# A minibinder against Nep1, side chain by side chain

The starting design is a 91-residue minibinder that lays two helices against the ribosomal RNA small subunit methyltransferase Nep1 of Pyrococcus furiosus. All structures here are computed, and each statement about binding is a prediction from a modelled interface rather than a measurement.

Target sequence: MKKRLHLIIADSELELVPESIIDHPAIVNYAKRRKKKPEKIILDSTYHHAALRQLEDGERRGRPDIVHICLLNALDSILNKEDRLRVYVHTRNDEVIYVDPSTRLPRNYNRFIGLMESLFEKKVVPEDLQLLRLEKKTLAELINEISPDAVFIMHENGEFMIPKHFGKLLASFKKPVVIVGGFPHGDFRSKVEGVKISLYREPLMAWTIVNEVIVSYEWEVIK

Starting binder sequence: SKKKPRLKLETEIIDNGGKKGGLNYTVTFRVINLDTGETSEFSQPPKNEKSARLLTALAQALFPQMEDDGNEDAAEDLRKALKRVTKQLNQ

Backbone model:
């Protein structure tokens, strides 16, 4: 049985425009330009900044770009091409996106946003191939479903381990889970159980952590 | 050179059988100076076998980074790290 890394981009700042700001002028005007109902639009701090100040945690919300970059890097990795990676997105609203390893995501950000809007509406995209599926699910429920033999949480306050040694640690398990925060700053909101690991003495971007983890494991499991 | 201790990490998982309050495992870690035979030994009490195996693997991954000058520094650094992780795993 092949060893695989299971990578979860967790507590991700990916969501539809919340009901509480649907009538805000920035949202209404953007929805008109997109010819789309406000409640079916993905929240994006680039366009909706003025409305975000009305939200709890608004300063970190509306960052689908973090998920986009993390997924592009993960899906195009050698590790994924060798069928050694499974990637999941968990959102701040306890939704899980299952990502088929064969998925080809749009590299264009605006096309990715349109794809996410379709996924959040239809729950499965494309309907026939079901490459992306969205389900209501907590992070703990997702981890239990995966049934890993080890869970690691990438965290700036974790035990320091250079990527080389972390890759070796991961490869010693049959089904390791690695959790990376899909948020720009702050901490996990979900209750997360596992061993906290830090790869560097300073904070790293989520997509940098994703790349370091993938390559470290790749060195150990790919010839 | 003056600083050439050869250090080895040995680990052992001990299943203590059931105890009041559930079960207990002990994981013992020995840092051995292969030149002198000096040994630093400590243990952690993970609450289950899965955590015991994880602590063992973690120790084996951390130890190469911590290996420097003799038992005192490496063993103590490893002990502190594994104590923190055991607390996380036992919550």
């Amino acid at each position: 049985m092949k060893k695989r890394l299971h990578l979860i981009i967790a507590d991700s700042e990916l969501e539809l425009v919340p009901e509480s700001i649907i009538d805000h002028p920035a949202i209404v005007n953007y929805a008109k330009r997109r010819k789309k109902k406000p409640e079916k639009i993905i929240l994006d701090s680039t366009y909706h900044h003025a409305a975000l100040r009305q939200l709890e945690d608004g300063e970190r919300r509306g960052r689908p770009d973090i998920v986009h970059i993390c997924l592009l890097n993960a899906l195009d990795s050698i590790l994924n091409k060798e069928d050694r990676l499974r990637v999941y997105v968990h959102t701040r609203n306890d939704e899980v996106i299952y990502v088929d390893p064969s998925t080809r995501l749009p590299r264009n950000y605006n096309r990715f946003i349109g794809l996410m809007e379709s996924l959040f509406e239809k729950k499965v995209v494309p309907e026939d191939l079901q490459l992306l599926r969205l389900e209501k699910k907590t992070l703990a429920e997702l981890i239990n479903e995966i049934s890993p033999d080890a869970v690691f949480i990438m965290h700036e306050n974790g035990e320091f381990m250079i990527p080389k040694h972390f890759g070796k640690l991961l490869a010693s398990f049959k089904k390791p889970v690695v959790i990376v925060g899909g948020f720009p700053h702050g901490d996990f909101r979900s209750k997360v159980e596992g061993v906290k690991i830090s790869l560097y003495r300073e904070p790293l971007m989520a997509w940098t952590i994703v790349n370091e983890v993938i390559v470290s494991y790749e060195w150990e499991v790919i010839k | 050179s003056k600083k050439k201790p050869r250090l080895k990490l040995e680990t052992e998982i001990i299943d203590n059988g059931g105890k009041k309050g559930g079960l207990n495992y002990t994981v013992t870690f020995r840092v051995i100076n292969l030149d002198t035979g000096e040994t630093s030994e400590f243990s952690q009490p993970p609450k289950n076998e899965k955590s015991a195996r994880l602590l063992t693997a973690l120790a084996q991954a951390l130890f190469p980074q911590m290996e420097d000058d003799g038992n005192e520094d490496a063993a103590e650094d490893l002990r502190k790290a594994l104590k923190r992780v055991t607390k996380q795993l036992n919550q």

The binder's first helix makes most of the contact. At one end, Lys50 meets the target loop at Pro148 and Asp149. In the middle, Leu54, Ala57, Ala61 and Leu62 cover a hydrophobic patch formed by the target's Phe152, Met161, Leu169, Phe173 and Val195. Farther along, Pro64 and Gln65 rest against target His165. From the binder's second helix, Arg84 forms a salt bridge with target Glu159, while Val85, Gln88 and Leu89 run beside the target strand carrying Val195 and Lys196.

## The hydrophobic patch and its margins

Round 1. Carrying p.Arg53Lys, the binder is predicted to hold the target about as well as the starting design does. Neither arginine nor lysine makes a lasting target contact from this first-helix position, and the positive charge is preserved, so there is little reason to expect a difference. Arg53 stays.

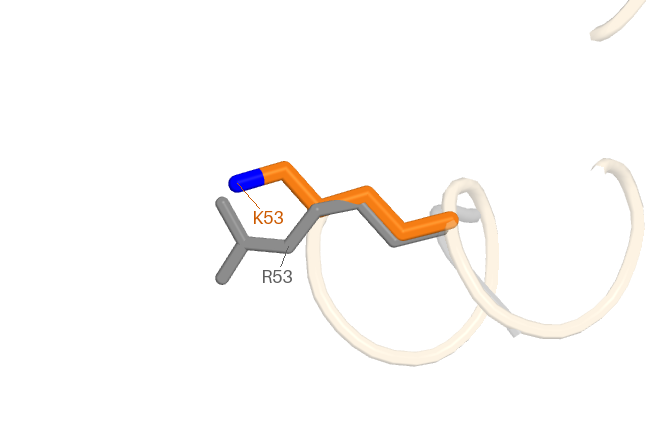
The p.Arg53Lys site, with the old side chain in gray and the new in orange; target residues, blue in these close-ups, are too distant to appear here. Dashes in these pictures mark polar contacts in a single prediction; the text counts only contacts that most of the models share.

Round 2. As a variant of the starting design, p.Thr56Ala is an equally effective binder in the model. This first-helix threonine has no consistent partner on Nep1, and neither does the alanine. Its hydroxyl and methyl groups seem dispensable for the interface, and the mutation is not kept.

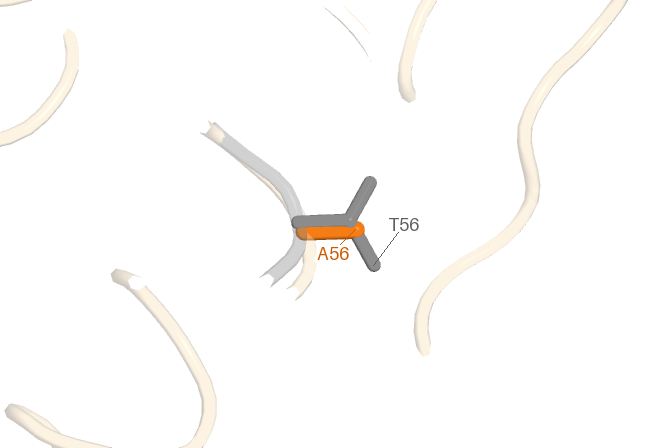
The p.Thr56Ala site, with no target residue near enough to draw.

Round 3. The mutation p.Leu54Tyr seems to diminish predicted affinity. Leucine reaches from the first helix to the target's Phe152, Phe173 and Val195. Tyrosine keeps Phe152 and Val195, adds Ala150 and hydrogen-bonds to the backbone of target Val151, but gives up Phe173. Binder Leu58 and Ala61 also pick up contacts, while Gln65 slips off target His165. My reading is that a long ring with a polar tip fits this patch less well than a compact aliphatic group, even with an extra hydrogen bond. Leu54 stays.

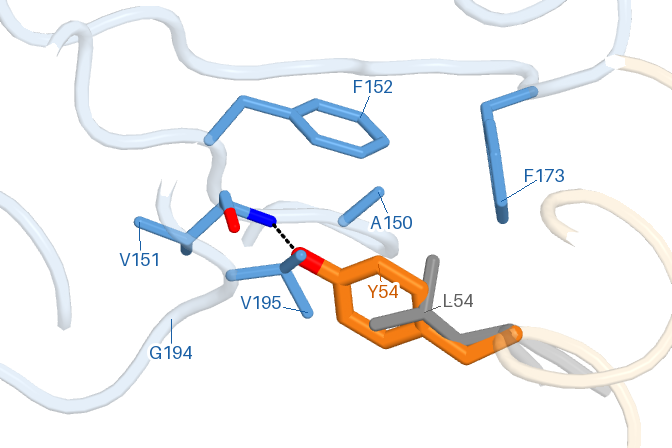
The p.Leu54Tyr site among target Ala150, Val151, Phe152, Phe173, Gly194 and Val195.

Round 4. With p.Leu89Trp, the binder forms a modelled interaction that matches that of the starting design. The second-helix leucine lies against target Val195, whereas tryptophan only grazes Glu193. Binder Leu54 also loses Val195, but Leu58 settles against it and against target Leu169. The packing appears to be redistributed with no net benefit, and the tryptophan is dropped.

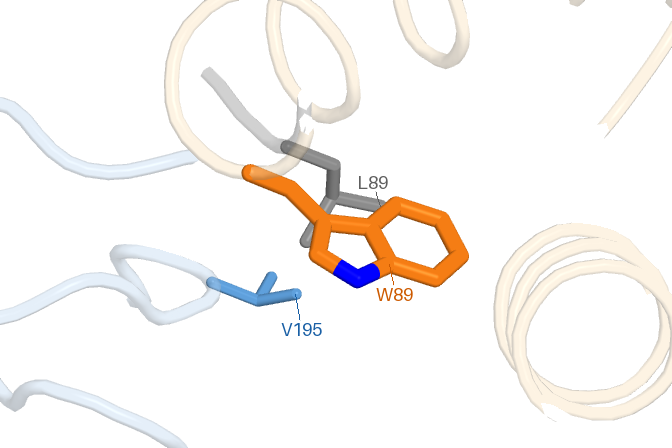
The p.Leu89Trp site beside target Val195.

Round 5. The p.Lys50Arg variant is expected to bind as effectively as the starting design. Lysine hydrogen-bonds to the backbone of target Pro148 and leans on Asp149. Arginine does both and also bonds to the Asp149 backbone, as suits a guanidinium group with several donors. Binder Leu54 and Gln65 lose some packing, which may offset that gain. Either basic residue seems to suit this loop, and Lys50 is retained.

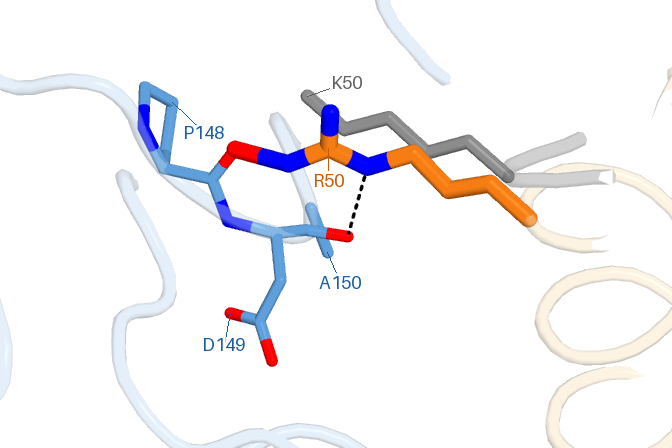
The p.Lys50Arg site with target Pro148, Asp149 and Ala150.

Round 6. The pair p.Leu54Ile + p.Phe63Ile appears to reduce computed affinity sharply. Beforehand, Leu54 sits on the target's Phe152, Phe173 and Val195, while Phe63, on the same helix, has no stable contact with Nep1. The double mutant cannot be placed reliably on the target, so there are no new contacts to interpret. Phe63 might support the binder's own fold, or two β-branched residues might strain the helix, but this round cannot separate the mutations. The pair is set aside.

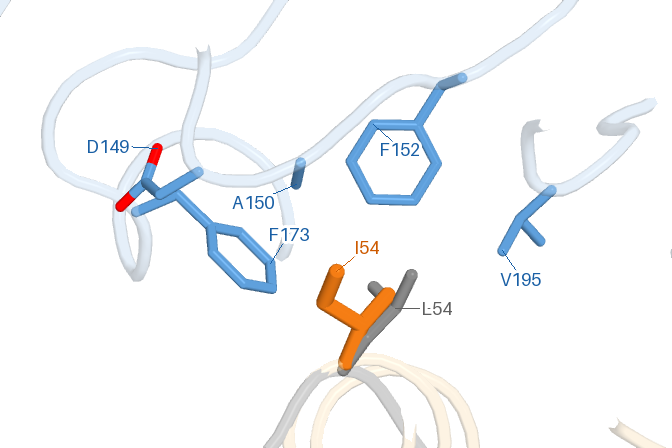
The p.Leu54Ile site of the double mutant, with target Asp149, Ala150, Phe152, Phe173 and Val195.

## Around target His165, and a binder strand away from the interface

Round 7. Carrying p.Gln65Met, the binder makes a predicted interaction on a par with that of the starting design. Glutamine hydrogen-bonds to the target backbone at Phe160 and Ile162 and packs against Met161 and His165. Methionine gives up those bonds and lies against Phe160 and Ile162 instead. Elsewhere, binder Leu58 and Leu62 gain contacts as Gln88 and Leu89 lose theirs. Nonpolar packing may be compensating for the lost polar contacts, but it brings no advantage, and Gln65 stays.

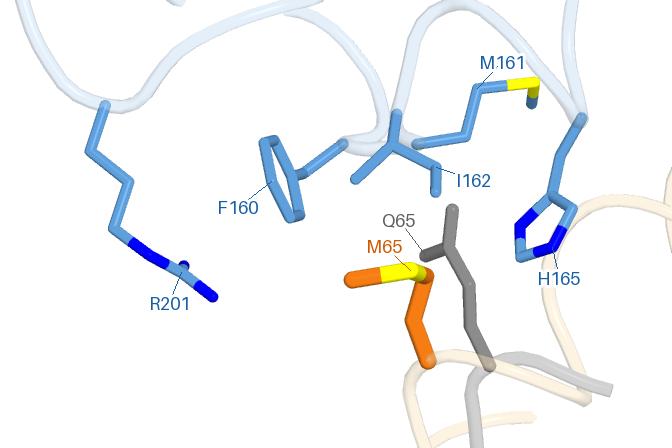
The p.Gln65Met site with target Phe160, Met161, Ile162, His165 and Arg201.

Round 8. As a variant of the starting design, p.Pro64Glu is a stronger predicted binder. Proline packs against target His165, and the glutamate only brushes His165 and Lys168. The new interactions appear one turn along the helix, where binder Asp68 now forms a salt bridge with target Lys164 and a hydrogen bond with His165.

Proline lacks the amide hydrogen needed for regular helical bonding, so replacing it probably lets this stretch form a better helix and present Asp68 to the target. A negative charge near two target lysines may help as well. This becomes the best design so far, and Glu64 is carried forward.

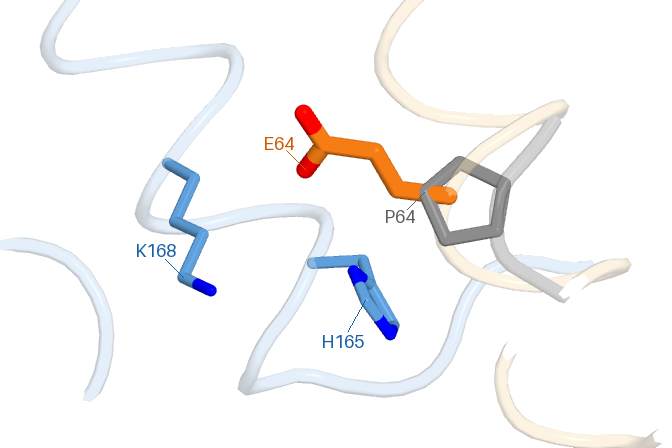
The p.Pro64Glu site facing target His165 and Lys168.

Round 9. Adding p.Asn33Asp seems to leave the predicted affinity of the Glu64 design intact. The position lies on the binder's second strand, where neither the amide nor the acid engages Nep1, and the interface contacts are unchanged. Asn33 is kept.

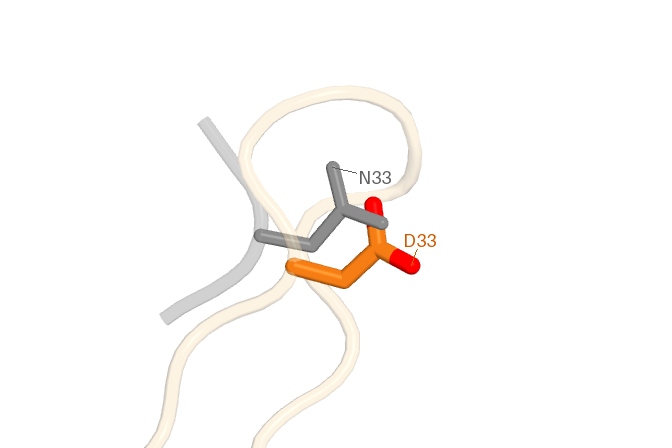
The p.Asn33Asp site, with no target residue within drawing distance.

Round 10. With p.Gln65Ser, the computed interaction is about as strong as that of the best design so far. Serine still touches target Met161 and His165 and bonds to the Ile162 backbone, but loses the bond to Phe160. Binder Asp69 gains a salt bridge with target Arg201, and the second helix's contacts shift. A small polar residue can apparently do much of the glutamine's job, though the mutation is not taken forward.

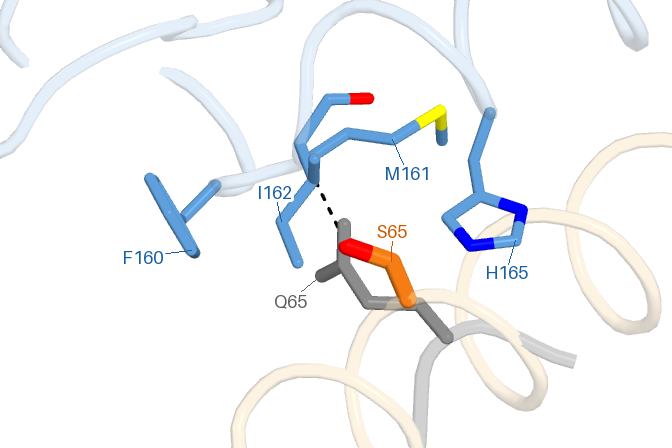
The p.Gln65Ser site with target Phe160, Met161, Ile162 and His165.

## Along the target's strands

Round 11. The p.Gln88Leu variant is modelled as an equally effective binder beside the best design so far. Glutamine on the second helix hydrogen-bonds to the backbone of target Lys196, while leucine finds no regular partner. Meanwhile binder Glu64 gains a salt bridge with target Lys168, and Leu58 reaches target Val195. Either the lost bond is worth little, as is common near solvent, or these gains balance it. Gln88 stays.

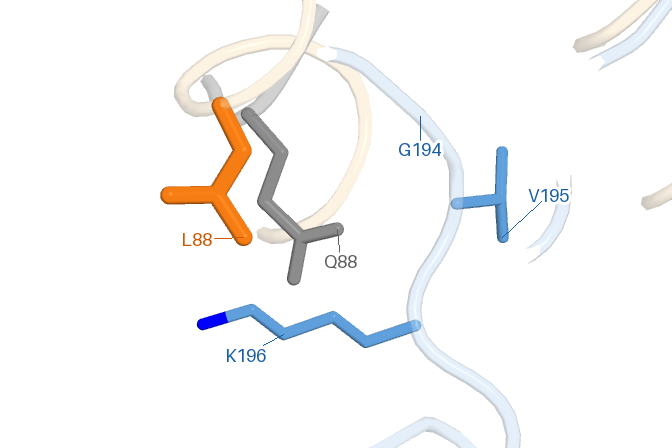
The p.Gln88Leu site alongside target Gly194, Val195 and Lys196.

Round 12. The single mutation p.Leu54Ile seems to enhance predicted affinity slightly. Where leucine touches target Phe152, Phe173 and Val195, isoleucine touches Ala150 and Phe173. The contacts alone do not explain the gain, although isoleucine stays compact and keeps Phe173, which tyrosine loses. Ile54 joins Glu64 in the best design so far.

This also suggests that the large predicted loss in round 6 comes from p.Phe63Ile or from the combination, with the caveat that the binder in that round still has Pro64.

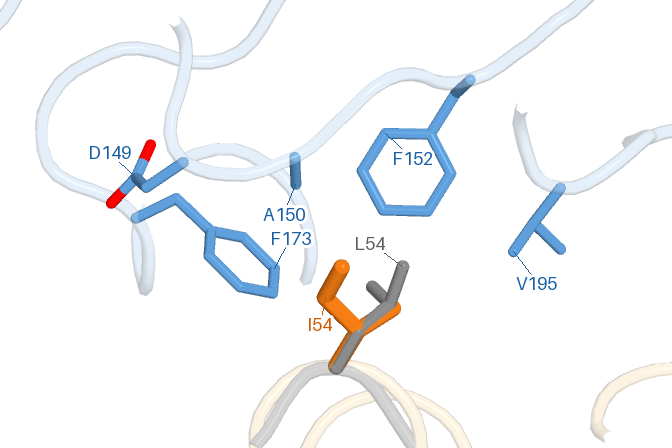
The p.Leu54Ile site among target Asp149, Ala150, Phe152, Phe173 and Val195.

Round 13. Carrying p.Gln88Leu, now alongside Ile54, the binder is predicted to match the best design so far. The hydrogen bond to the target's Lys196 backbone again disappears, and leucine makes no lasting contact in its place. This time binder Lys47 gains a salt bridge with target Glu193. The same outcome in two backgrounds suggests that the bond is dispensable, but leucine offers nothing better and is not adopted.

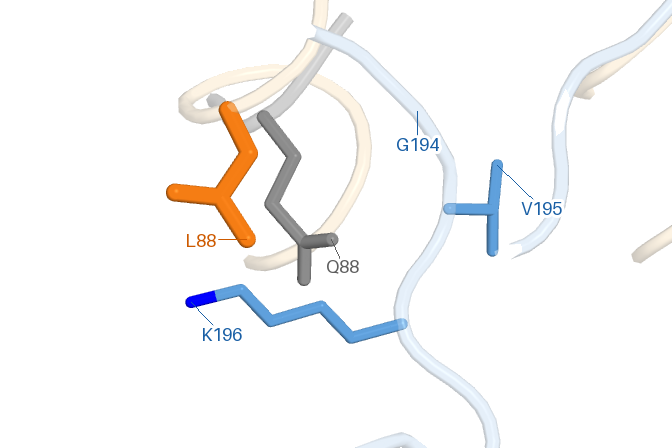
The p.Gln88Leu site in the Ile54 design, with target Gly194, Val195 and Lys196.

Round 14. As a variant of the best design so far, p.Ala61His + p.Val85Gln is expected to bind about equally well. On the first helix, alanine touches target Met161 and Leu169; histidine keeps Leu169 and trades Met161 for Lys168. On the second, glutamine preserves valine's packing against target Glu159 and Val195 and adds hydrogen bonds to Glu159 and the Lys196 backbone. However, binder Gln88 loses its own bond to that backbone, and Asp68 loses its salt bridge with target Lys164. The gains and losses plausibly cancel, and neither mutation is kept.

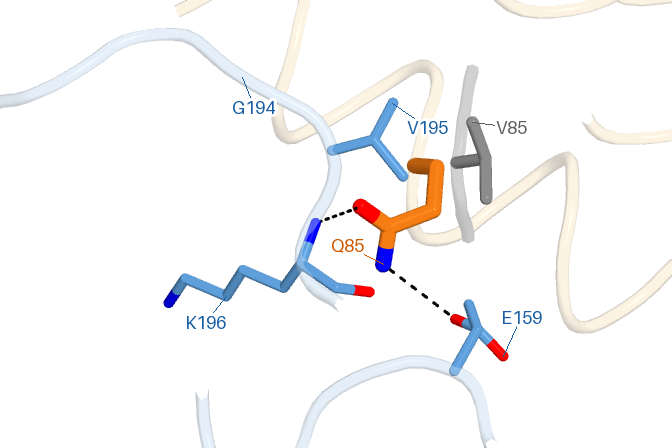
The p.Val85Gln site with target Glu159, Gly194, Val195 and Lys196.

## The surface around target Met161 and Leu169

Round 15. Together, p.Pro46Val + p.Leu58Val appear to raise computed affinity slightly. Position 46, on the binder's third strand, has no persistent target contact before or after. On the first helix, Leu58 only skims the target's Met161, Leu169, Val195 and Ile197, whereas valine seats against Leu169. The shorter side chain may fit more neatly, or removing a proline may regularize the strand; neither mutation is tested alone, so I cannot assign the credit. Both enter the best design so far.

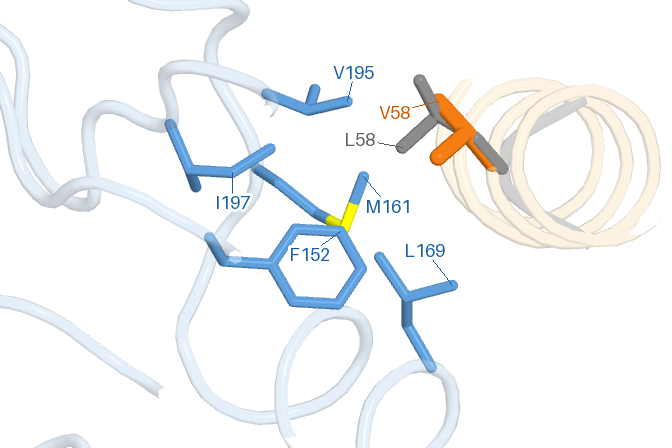
The p.Leu58Val site with target Phe152, Met161, Leu169, Val195 and Ile197.

Round 16. With p.Gln65Leu, the binder forms a weaker predicted interaction than the best design so far. Leucine packs against target Phe160, Ile162 and His165, but loses the Met161 contact and glutamine's hydrogen bonds to the target backbone. That is unlikely to be the whole story, since methionine loses these too without a predicted penalty, albeit in an earlier background. Perhaps flexible methionine adapts to the loop and serine keeps a polar foothold, while branched leucine does neither. Gln65 remains.

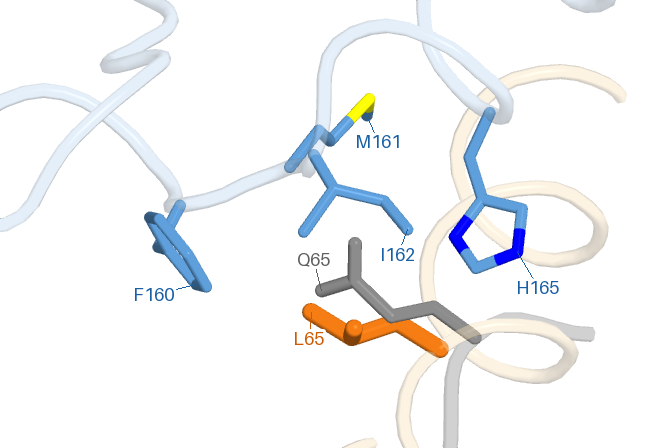
The p.Gln65Leu site against target Phe160, Met161, Ile162 and His165.

Round 17. The variant p.Arg53Asp + p.Ala61Gln is, by prediction, as effective a binder as the best design so far. Binder position 53 makes only glancing contact with target Phe173, whichever charge it carries. Gln61 retains alanine's contacts with target Met161 and Leu169, extends to His165 and Lys168, and hydrogen-bonds to His165. The richer contacts bring no evident benefit; the cost of ordering and desolvating a glutamine, or the charge reversal at 53, could offset them. Neither is carried forward.

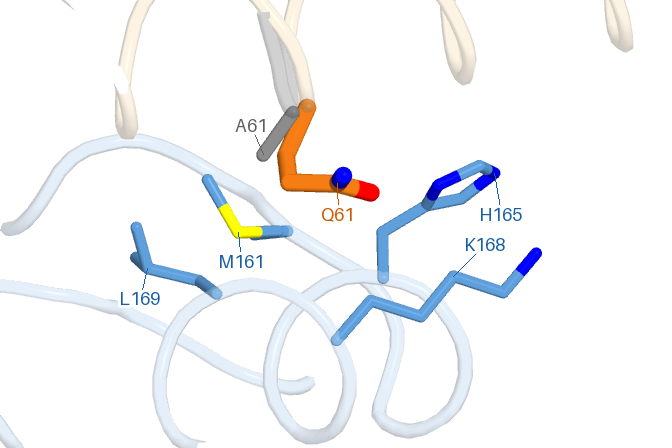
The p.Ala61Gln site with target Met161, His165, Lys168 and Leu169.

## The interface as a whole

The best design overall comes from round 15 and carries p.Pro46Val + p.Leu54Ile + p.Leu58Val + p.Pro64Glu. It is predicted to bind far better than the starting design, and its interface is modelled with confidence.

Final binder sequence: SKKKPRLKLETEIIDNGGKKGGLNYTVTFRVINLDTGETSEFSQPVKNEKSARILTAVAQALFEQMEDDGNEDAAEDLRKALKRVTKQLNQ

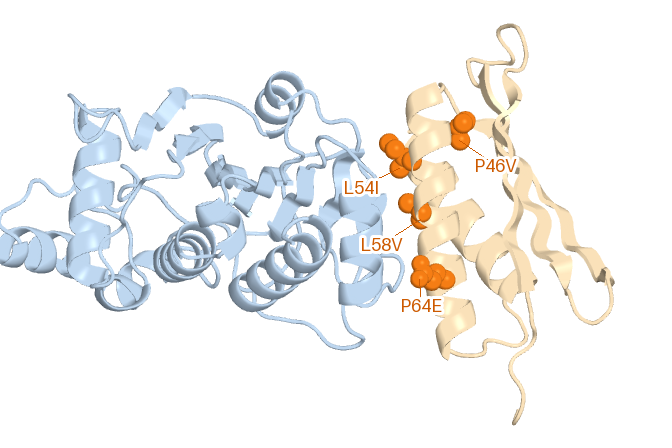
The whole final complex, with Nep1 in pale blue, the binder in pale orange and the side chains that differ from the start as orange spheres.

The predictions favor a regular first helix that presents small or medium aliphatic side chains to Nep1's hydrophobic patch. Binder Ile54 and Ala57 cover target Phe173, while Val58, Ala61 and Leu62 cover target Leu169 and Met161. Polar contacts secure both ends: lysine or arginine at binder position 50 meets the target backbone at Pro148, and Asp68, with glutamate replacing proline at 64, engages target Lys164 and His165. At binder position 65, glutamine suits the target backbone at Phe160 and Ile162, with serine and methionine tolerated where tried.

On the second helix, the favored design keeps Arg84 paired with target Glu159, and Val85 and Leu89 against target Val195, although positions 88 and 89 look forgiving. The models argue against tyrosine at 54, proline at 64, leucine at 65 and the pairing of isoleucines at 54 and 63. They also give no reason to enlarge side chains simply to add contacts, since the variants with bigger residues at 61, 85 or 89 show no predicted gain in binding.